The target was a nucleotidyltransferase domain protein from unclassified Veillonella.

Target sequence: MKTLDEIRNLIAPVLELYHVKSAYLFGSYARGEATETSDVDLFVVFDNDSISLFEVGGLLETLKEVLQMDVDLLTDGNKLTKRFQENLYRDMIHIYGDIYGEQRYIS

Starting binder sequence: QSIEEMFEAMLKNASPDSKKIIKRLRDLFIKEIEKVEEFVENGLISEEKGEKYIRRLEKAVLILEKLLQQ

All structures and binding outcomes described here were predicted by computation, and none was measured in an experiment.

The first design made the edits E32R and F39L in the binder's second helix and was predicted to diminish binding. Both original side chains rested against the target's Phe54, as did their replacements. Arg32 also hydrogen-bonded to that residue's backbone, touched target Gly58 and formed a salt bridge with target Glu61. These gains did not explain the decline, though trading an aromatic ring for a smaller leucine may have outweighed them. The starting sequence remained the working design.

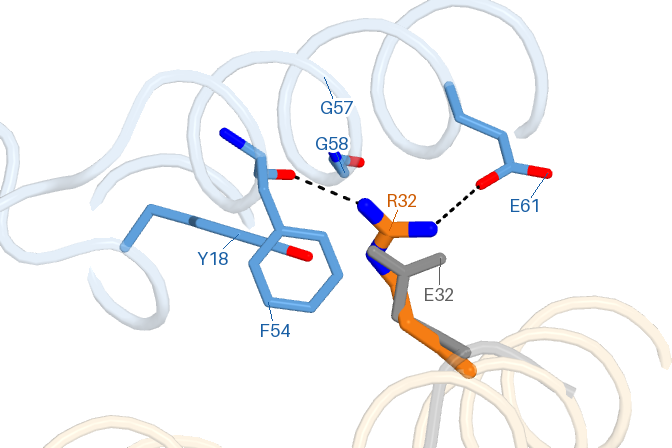
E32R near target Phe54, Gly58 and Glu61, with the old side chain in gray, the new one in orange and target residues in blue. In every panel, a dashed line is a polar contact in that particular model; some don't hold up in repeat predictions, and the text doesn't count them.

M10I with E32L was predicted to diminish binding greatly. In the binder's first helix, Met10 had lain against target Leu10 and Pro13, while Glu32 had met target Phe54. The variant could not be placed reliably on the target. Isoleucine branches close to the backbone and may have fitted less easily than flexible methionine.

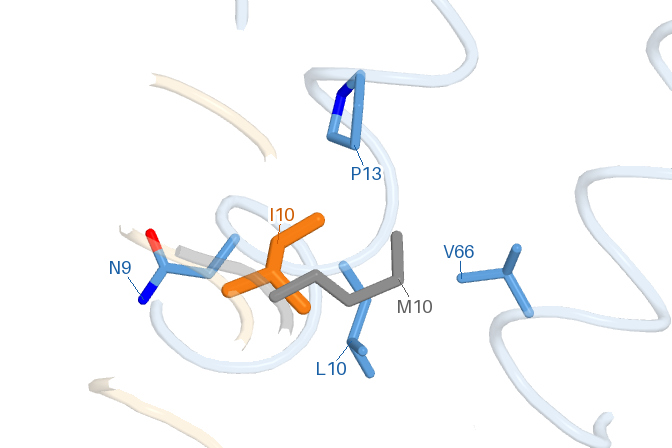
M10I beside target Leu10, Pro13 and Val66.

Predicted binding also fell sharply with F7I and F39L. These edits removed aromatic rings from separate parts of the interface, where binder Phe7 had covered target Pro13 and binder Phe39 had met target Phe54. No dependable complex emerged, so the loss of broad packing surfaces was only a plausible cause.

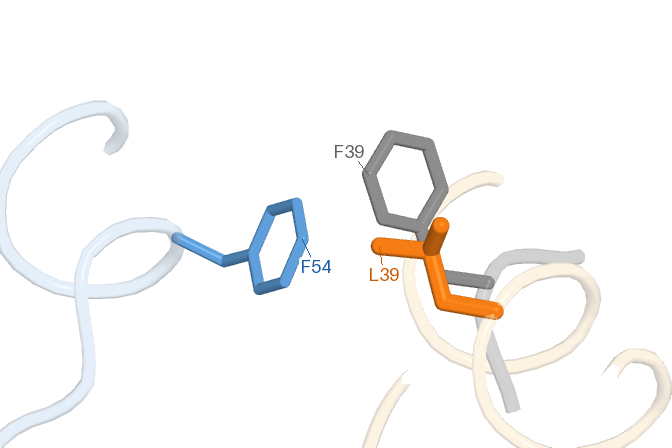
F39L next to the target's Phe54.

The pairing of I3H and E32I was predicted to diminish binding severely. Ile3, near the start of the binder's first helix, had contacted target Glu16 and Leu17. Histidine made that position more polar, while isoleucine removed a charge beside target Phe54. The binder's placement became uncertain, and neither edit could be singled out.

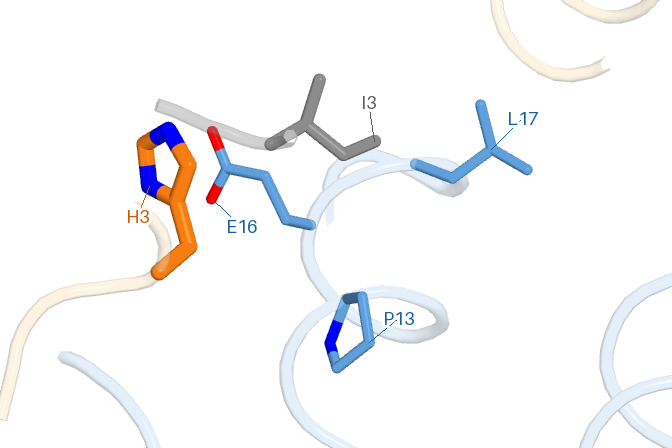
I3H, overlaid on the working design's pose, near target Pro13, Glu16 and Leu17.

Together, I3P, M6Y, L25A and R56P greatly diminished predicted binding, leaving no trustworthy arrangement of the two chains. Binder Arg56 had hydrogen-bonded to the backbone of target Leu17, leaned on His19 and paired with Glu55. Proline could supply neither polar interaction and probably disturbed the third helix. The other edits shortened binder Leu25, which had reached target Val66, and reshaped the first helix opposite target Pro13 and Glu16.

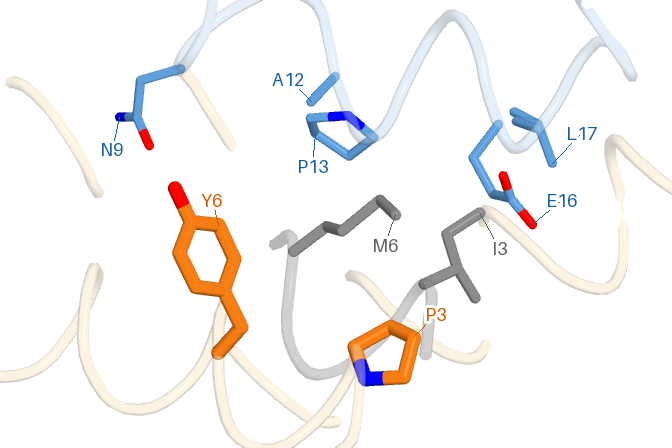
M6Y and I3P, overlaid on the working design's pose, facing target Ala12, Pro13, Glu16 and Leu17.

M6L and A60V left predicted binding essentially unchanged. Binder Leu6 covered target Ala12, Pro13 and Glu16 just as methionine had, and Val60 in the third helix kept alanine's contact with target Leu17. Each swap preserved both nonpolar character and packing partners. The design was not carried forward.

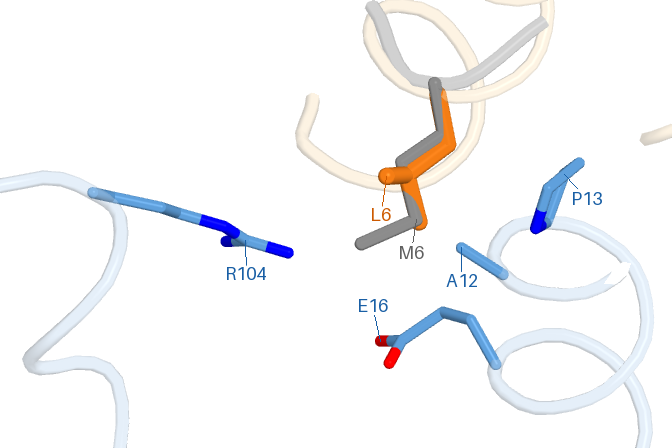
M6L against target Ala12, Pro13 and Glu16, with Arg104 also drawn.

When M6L came with K20S, the design was predicted to boost binding. Leu6 again sat on target Ala12, Pro13 and Glu16, while position 20 in the binder's second helix made no lasting contact as either lysine or serine. The contacts did not account for the gain. Serine may have acted indirectly, or A60V may have masked a benefit of leucine in the previous design. Both M6L and K20S entered the working design.

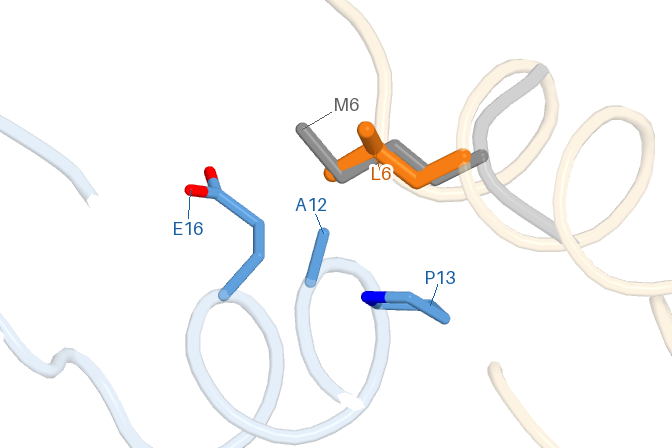
M6L and the neighboring target residues Ala12, Pro13 and Glu16.

A design carrying L25F, F29Y, K35I and F39V, all in the second helix, was predicted to diminish binding greatly. Leu25 had touched target Glu65 and Val66, and Phe29 had sat against target Leu17 and Thr62, where extra bulk or a hydroxyl may have been hard to accommodate. The other edits removed Lys35's salt bridge to target Glu61 and shrank a side chain beside target Phe54. The modelled complex was too uncertain to test these explanations.

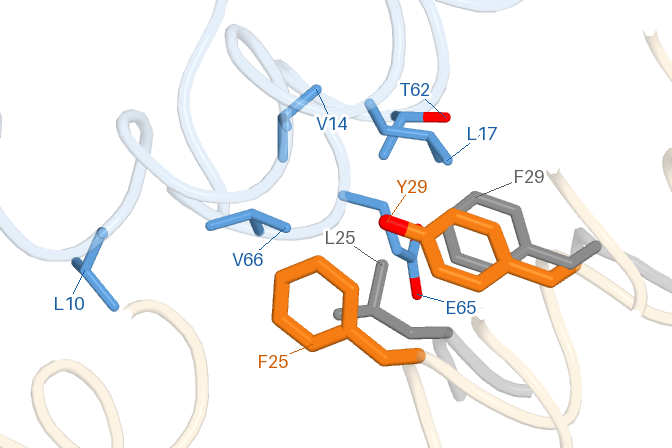
L25F and F29Y near target Leu17, Thr62, Glu65 and Val66.

L6M and V36I brought a large drop in predicted binding. The restored methionine held target Pro13 and Glu16 but missed Ala12. In the second helix, Ile36 lost valine's contact with target Phe54, as did binder Glu32 and Lys35, and binder Tyr53 lost its hydrogen bond to target Tyr18. Since the starting design had accommodated methionine, this suggested that the larger isoleucine upset the fit around Phe54.

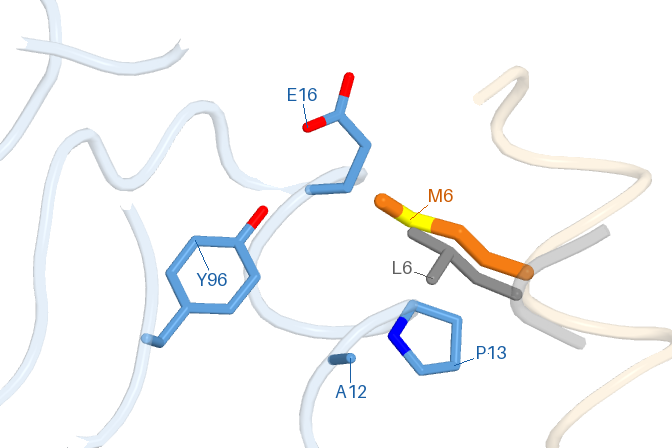
L6M beside target Ala12, Pro13 and Glu16.

The adjacent edits R24V and L25I were predicted to diminish binding substantially. Val24 still touched target Glu65 but could not reproduce arginine's salt bridge to it, and Ile25 retained target Val66 while losing Glu65. Both replacements also branch near the backbone, which tends to destabilize helices, so the binder's second helix may have suffered along with the charge pairing.

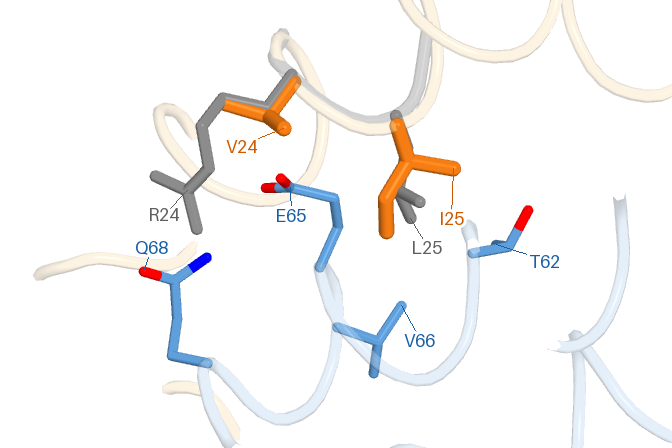
L25I and R24V opposite target Thr62, Glu65 and Val66.

With M10L and Y53G, predicted binding diminished steeply. Binder Leu10 kept methionine's partners, the target's Leu10 and Pro13. Glycine in the third helix, however, erased Tyr53's hydrogen bond to target Tyr18 and its packing against Tyr18, Phe54 and Glu55. The binder's loop residue Ile45 also came away from Phe54. The missing ring seemed the likelier cause, although it was not tested alone.

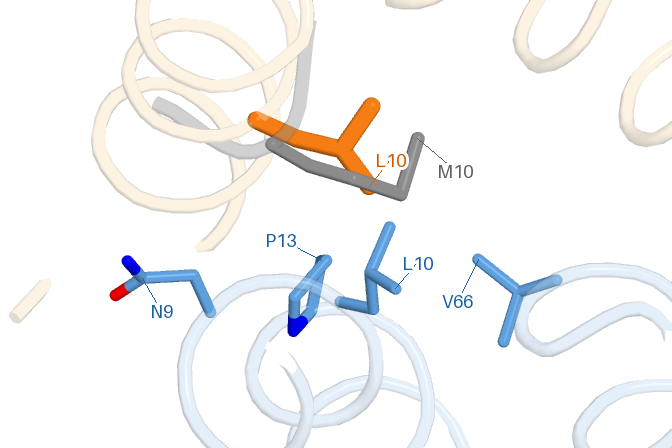
M10L near target Asn9, Leu10 and Pro13.

Combining N13L and L57Y was predicted to diminish binding. In the first helix, Leu13 exchanged a hydrogen bond to target Asn9 for wider packing over Glu6, Asn9 and Leu10. In the third, Tyr57 hydrogen-bonded to and rested on target Tyr18, which leucine had only grazed. Binder Tyr53 meanwhile left Tyr18 and bonded to target Ser52 and Glu55. The new tyrosine may therefore have displaced a more useful interaction.

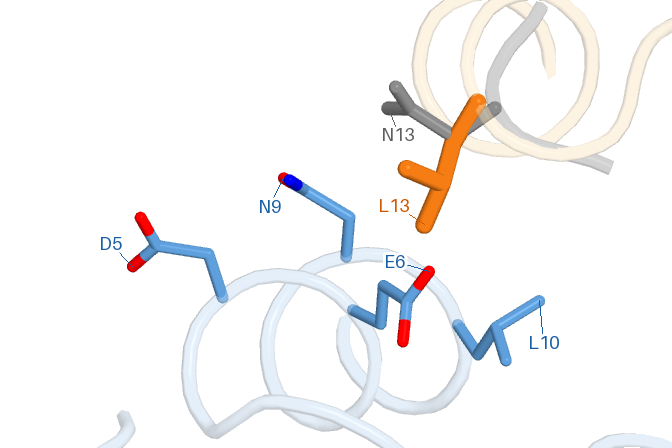
N13L alongside target Glu6, Asn9 and Leu10.

L6Y and L57I were predicted to diminish binding by a wide margin, which the contacts did not explain. Tyr6 kept leucine's partners, target Ala12, Pro13 and Glu16, and Ile57 turned a marginal contact with target Leu17 into packing. Binder Ile3 also reached target Pro13, and Arg56 gained a hydrogen bond to target His19.

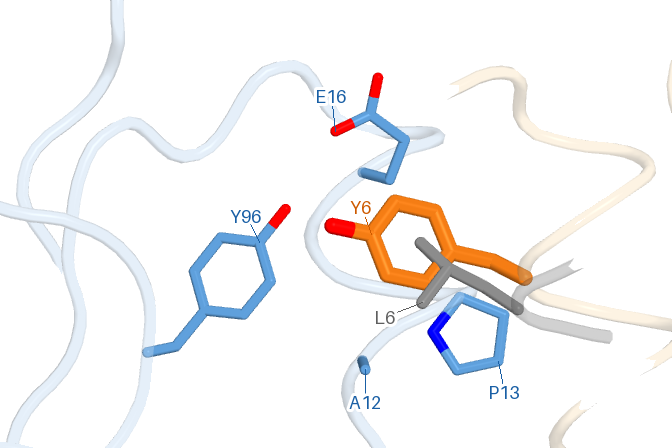
L6Y facing target Ala12, Pro13 and Glu16.

Little change in binding was predicted for L28I with K49E. Position 28 in the second helix stayed against target Glu65. In the third helix, Lys49 had only brushed target Ser50, whereas glutamate hydrogen-bonded to Ser52 but lay near the target's similarly charged Glu55. Bond and repulsion may have offset each other. Binder Glu32 also slipped off target Phe54, and neither edit was kept.

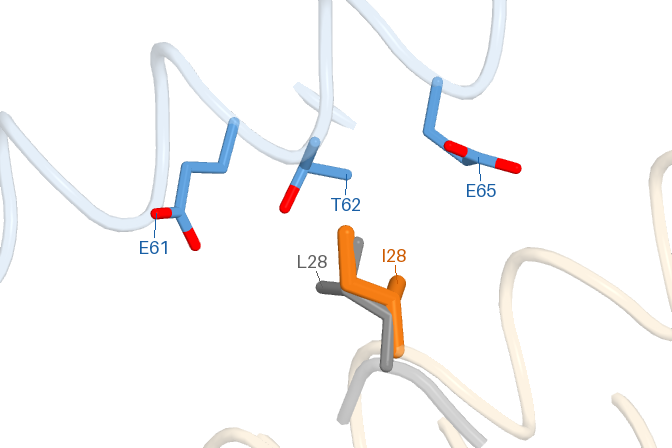
L28I near target Glu61, Thr62 and Glu65.

F7Y and M10F, both in the first helix, greatly diminished predicted binding. Tyr7 still met target Pro13, and Phe10 still met target Leu10 and Pro13, so the contacts gave no clear reason. This nonpolar patch may have been a poor place to bury a hydroxyl or fit another rigid ring.

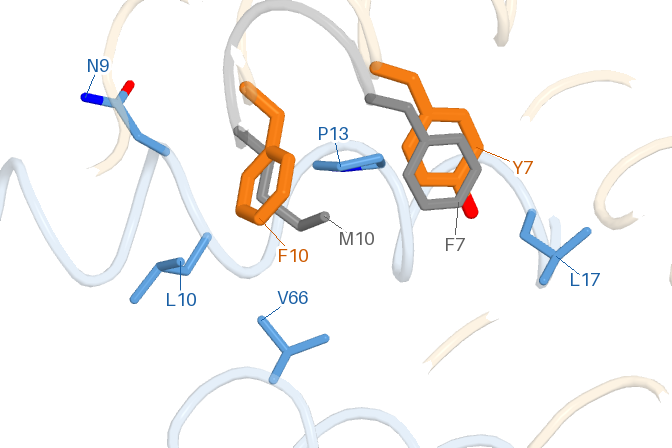
M10F and F7Y over target Leu10, Pro13 and Leu17.

The combination of L6N, A9Y, R24K and A60V was predicted to diminish binding severely and yielded no reliable bound position. Asparagine replaced the leucine covering target Ala12, Pro13 and Glu16 with a polar group, and bulky tyrosine replaced an alanine that had skimmed target Asn9. These seemed more disruptive than Lys24, which retained the charge that had paired with target Glu65, or Val60, previously accommodated beside target Leu17.

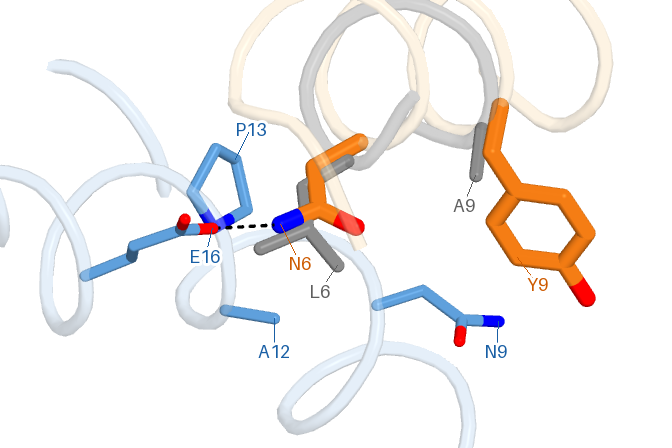
L6N and A9Y near target Asn9, Ala12, Pro13 and Glu16.

I3L together with K49Q was predicted to boost binding. Leu3 preserved isoleucine's contacts with target Glu16 and Leu17 and extended to Pro13, perhaps because its branch lies farther from the backbone. Gln49 only brushed target Ser52, much as lysine had Ser50, and binder Glu32 lost its packing against target Phe54. A better fit at position 3 was plausible, but the removal of lysine's charge could also have mattered. This became the working design.

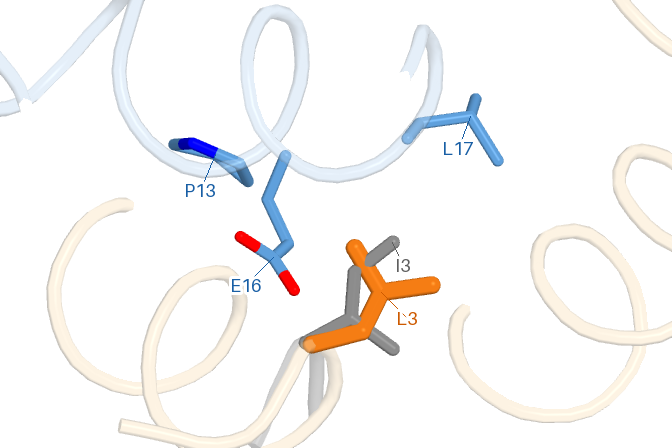
I3L beside target Pro13, Glu16 and Leu17.

The set N13V, I21L, E32R and K35E boosted predicted binding further. Val13 gave up the hydrogen bond to target Asn9 and spread over Glu6, Asn9 and Leu10. In the second helix, Leu21 reached target Val66, where isoleucine had merely grazed Leu10, and Arg32 restored packing against target Phe54. The added packing may have outweighed Glu35's closeness to the negatively charged target Glu61 and binder Leu3's loss of target Leu17. All four edits joined the working design, with their separate effects unresolved.

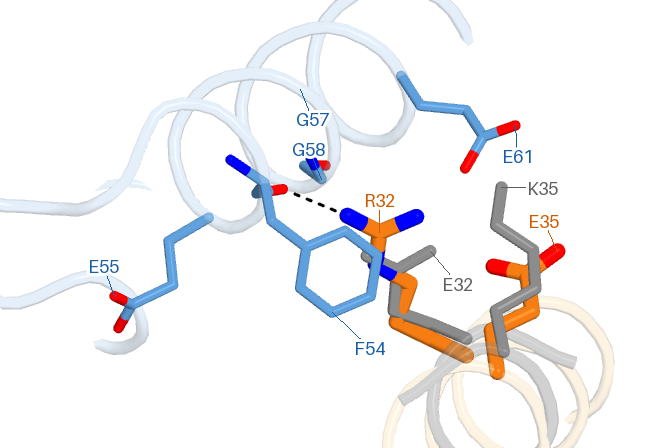
E32R and K35E near target Phe54, Gly58 and Glu61.

A9D, L21F, R32M and Y53F were jointly predicted to diminish binding. Asp9 remained at the fringe of target Asn9, and Phe21 stayed on target Val66. Met32 contacted target Gly58 in place of Phe54, while Phe53 kept tyrosine's packing but lacked the hydroxyl that had bonded to target Tyr18. Binder Arg24 also stopped packing against target Glu65. Any of these losses could have contributed, and the edits were dropped.

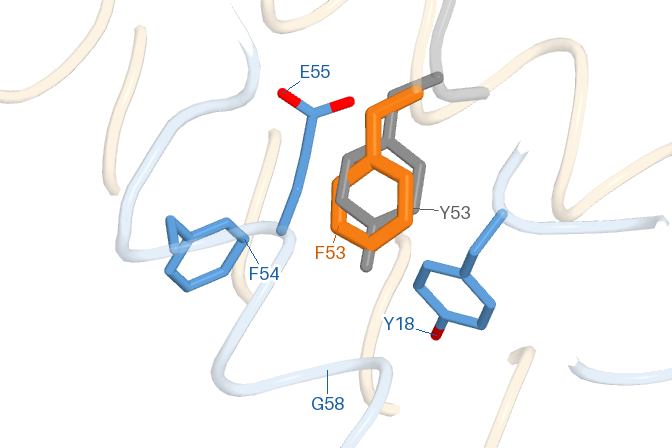
Y53F among target Tyr18, Phe54 and Glu55.

The best design overall carried I3L, M6L, N13V, K20S, I21L, E32R, K35E and K49Q. It was predicted to bind far better than the starting sequence, and its interface was modelled with confidence.

Final binder sequence: QSLEELFEAMLKVASPDSKSLIKRLRDLFIKRIEEVEEFVENGLISEEQGEKYIRRLEKAVLILEKLLQQ

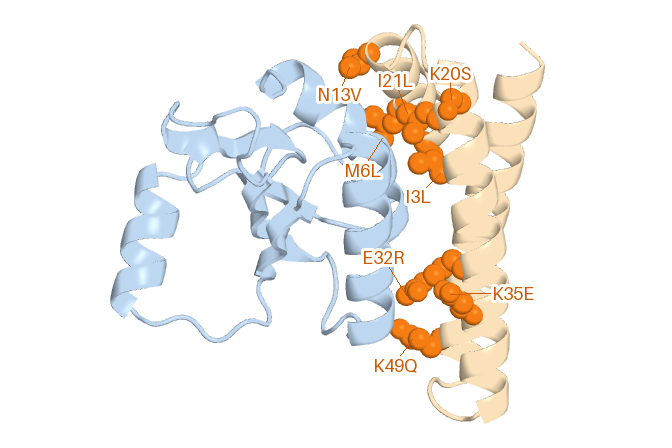
The final complex, with the target in pale blue, the binder in pale orange and side chains that differ from the start as orange spheres.

The predictions favored closely fitted nonpolar side chains along the target's helical surface from Glu6 to Leu17. The binder supplied leucines at 3 and 6, phenylalanine at 7, methionine at 10 and valine at 13. Its Leu21 and Leu25 covered target Val66, and Phe29 spanned target Leu17 and Thr62. Target Phe54 was surrounded by binder Arg32, Val36, Phe39, Ile45 and Tyr53. The favored polar groups had specific partners: binder Tyr53 with target Tyr18, Arg24 with target Glu65, and Arg56 with target Glu55 and the Leu17 backbone.

Because edits always came in groups, the cautions applied to combinations. The predictions disfavored designs with new aromatic rings at binder positions 6, 10 or 25, hydroxyls at 7 or 29, isoleucine at 36, smaller side chains at 39, or replacements for Arg24, Tyr53 or Arg56. Added contacts alone were a poor guide. The predictions favored modest changes in aliphatic shape that preserved the binder's aromatic packing and the polar pairings of those three residues.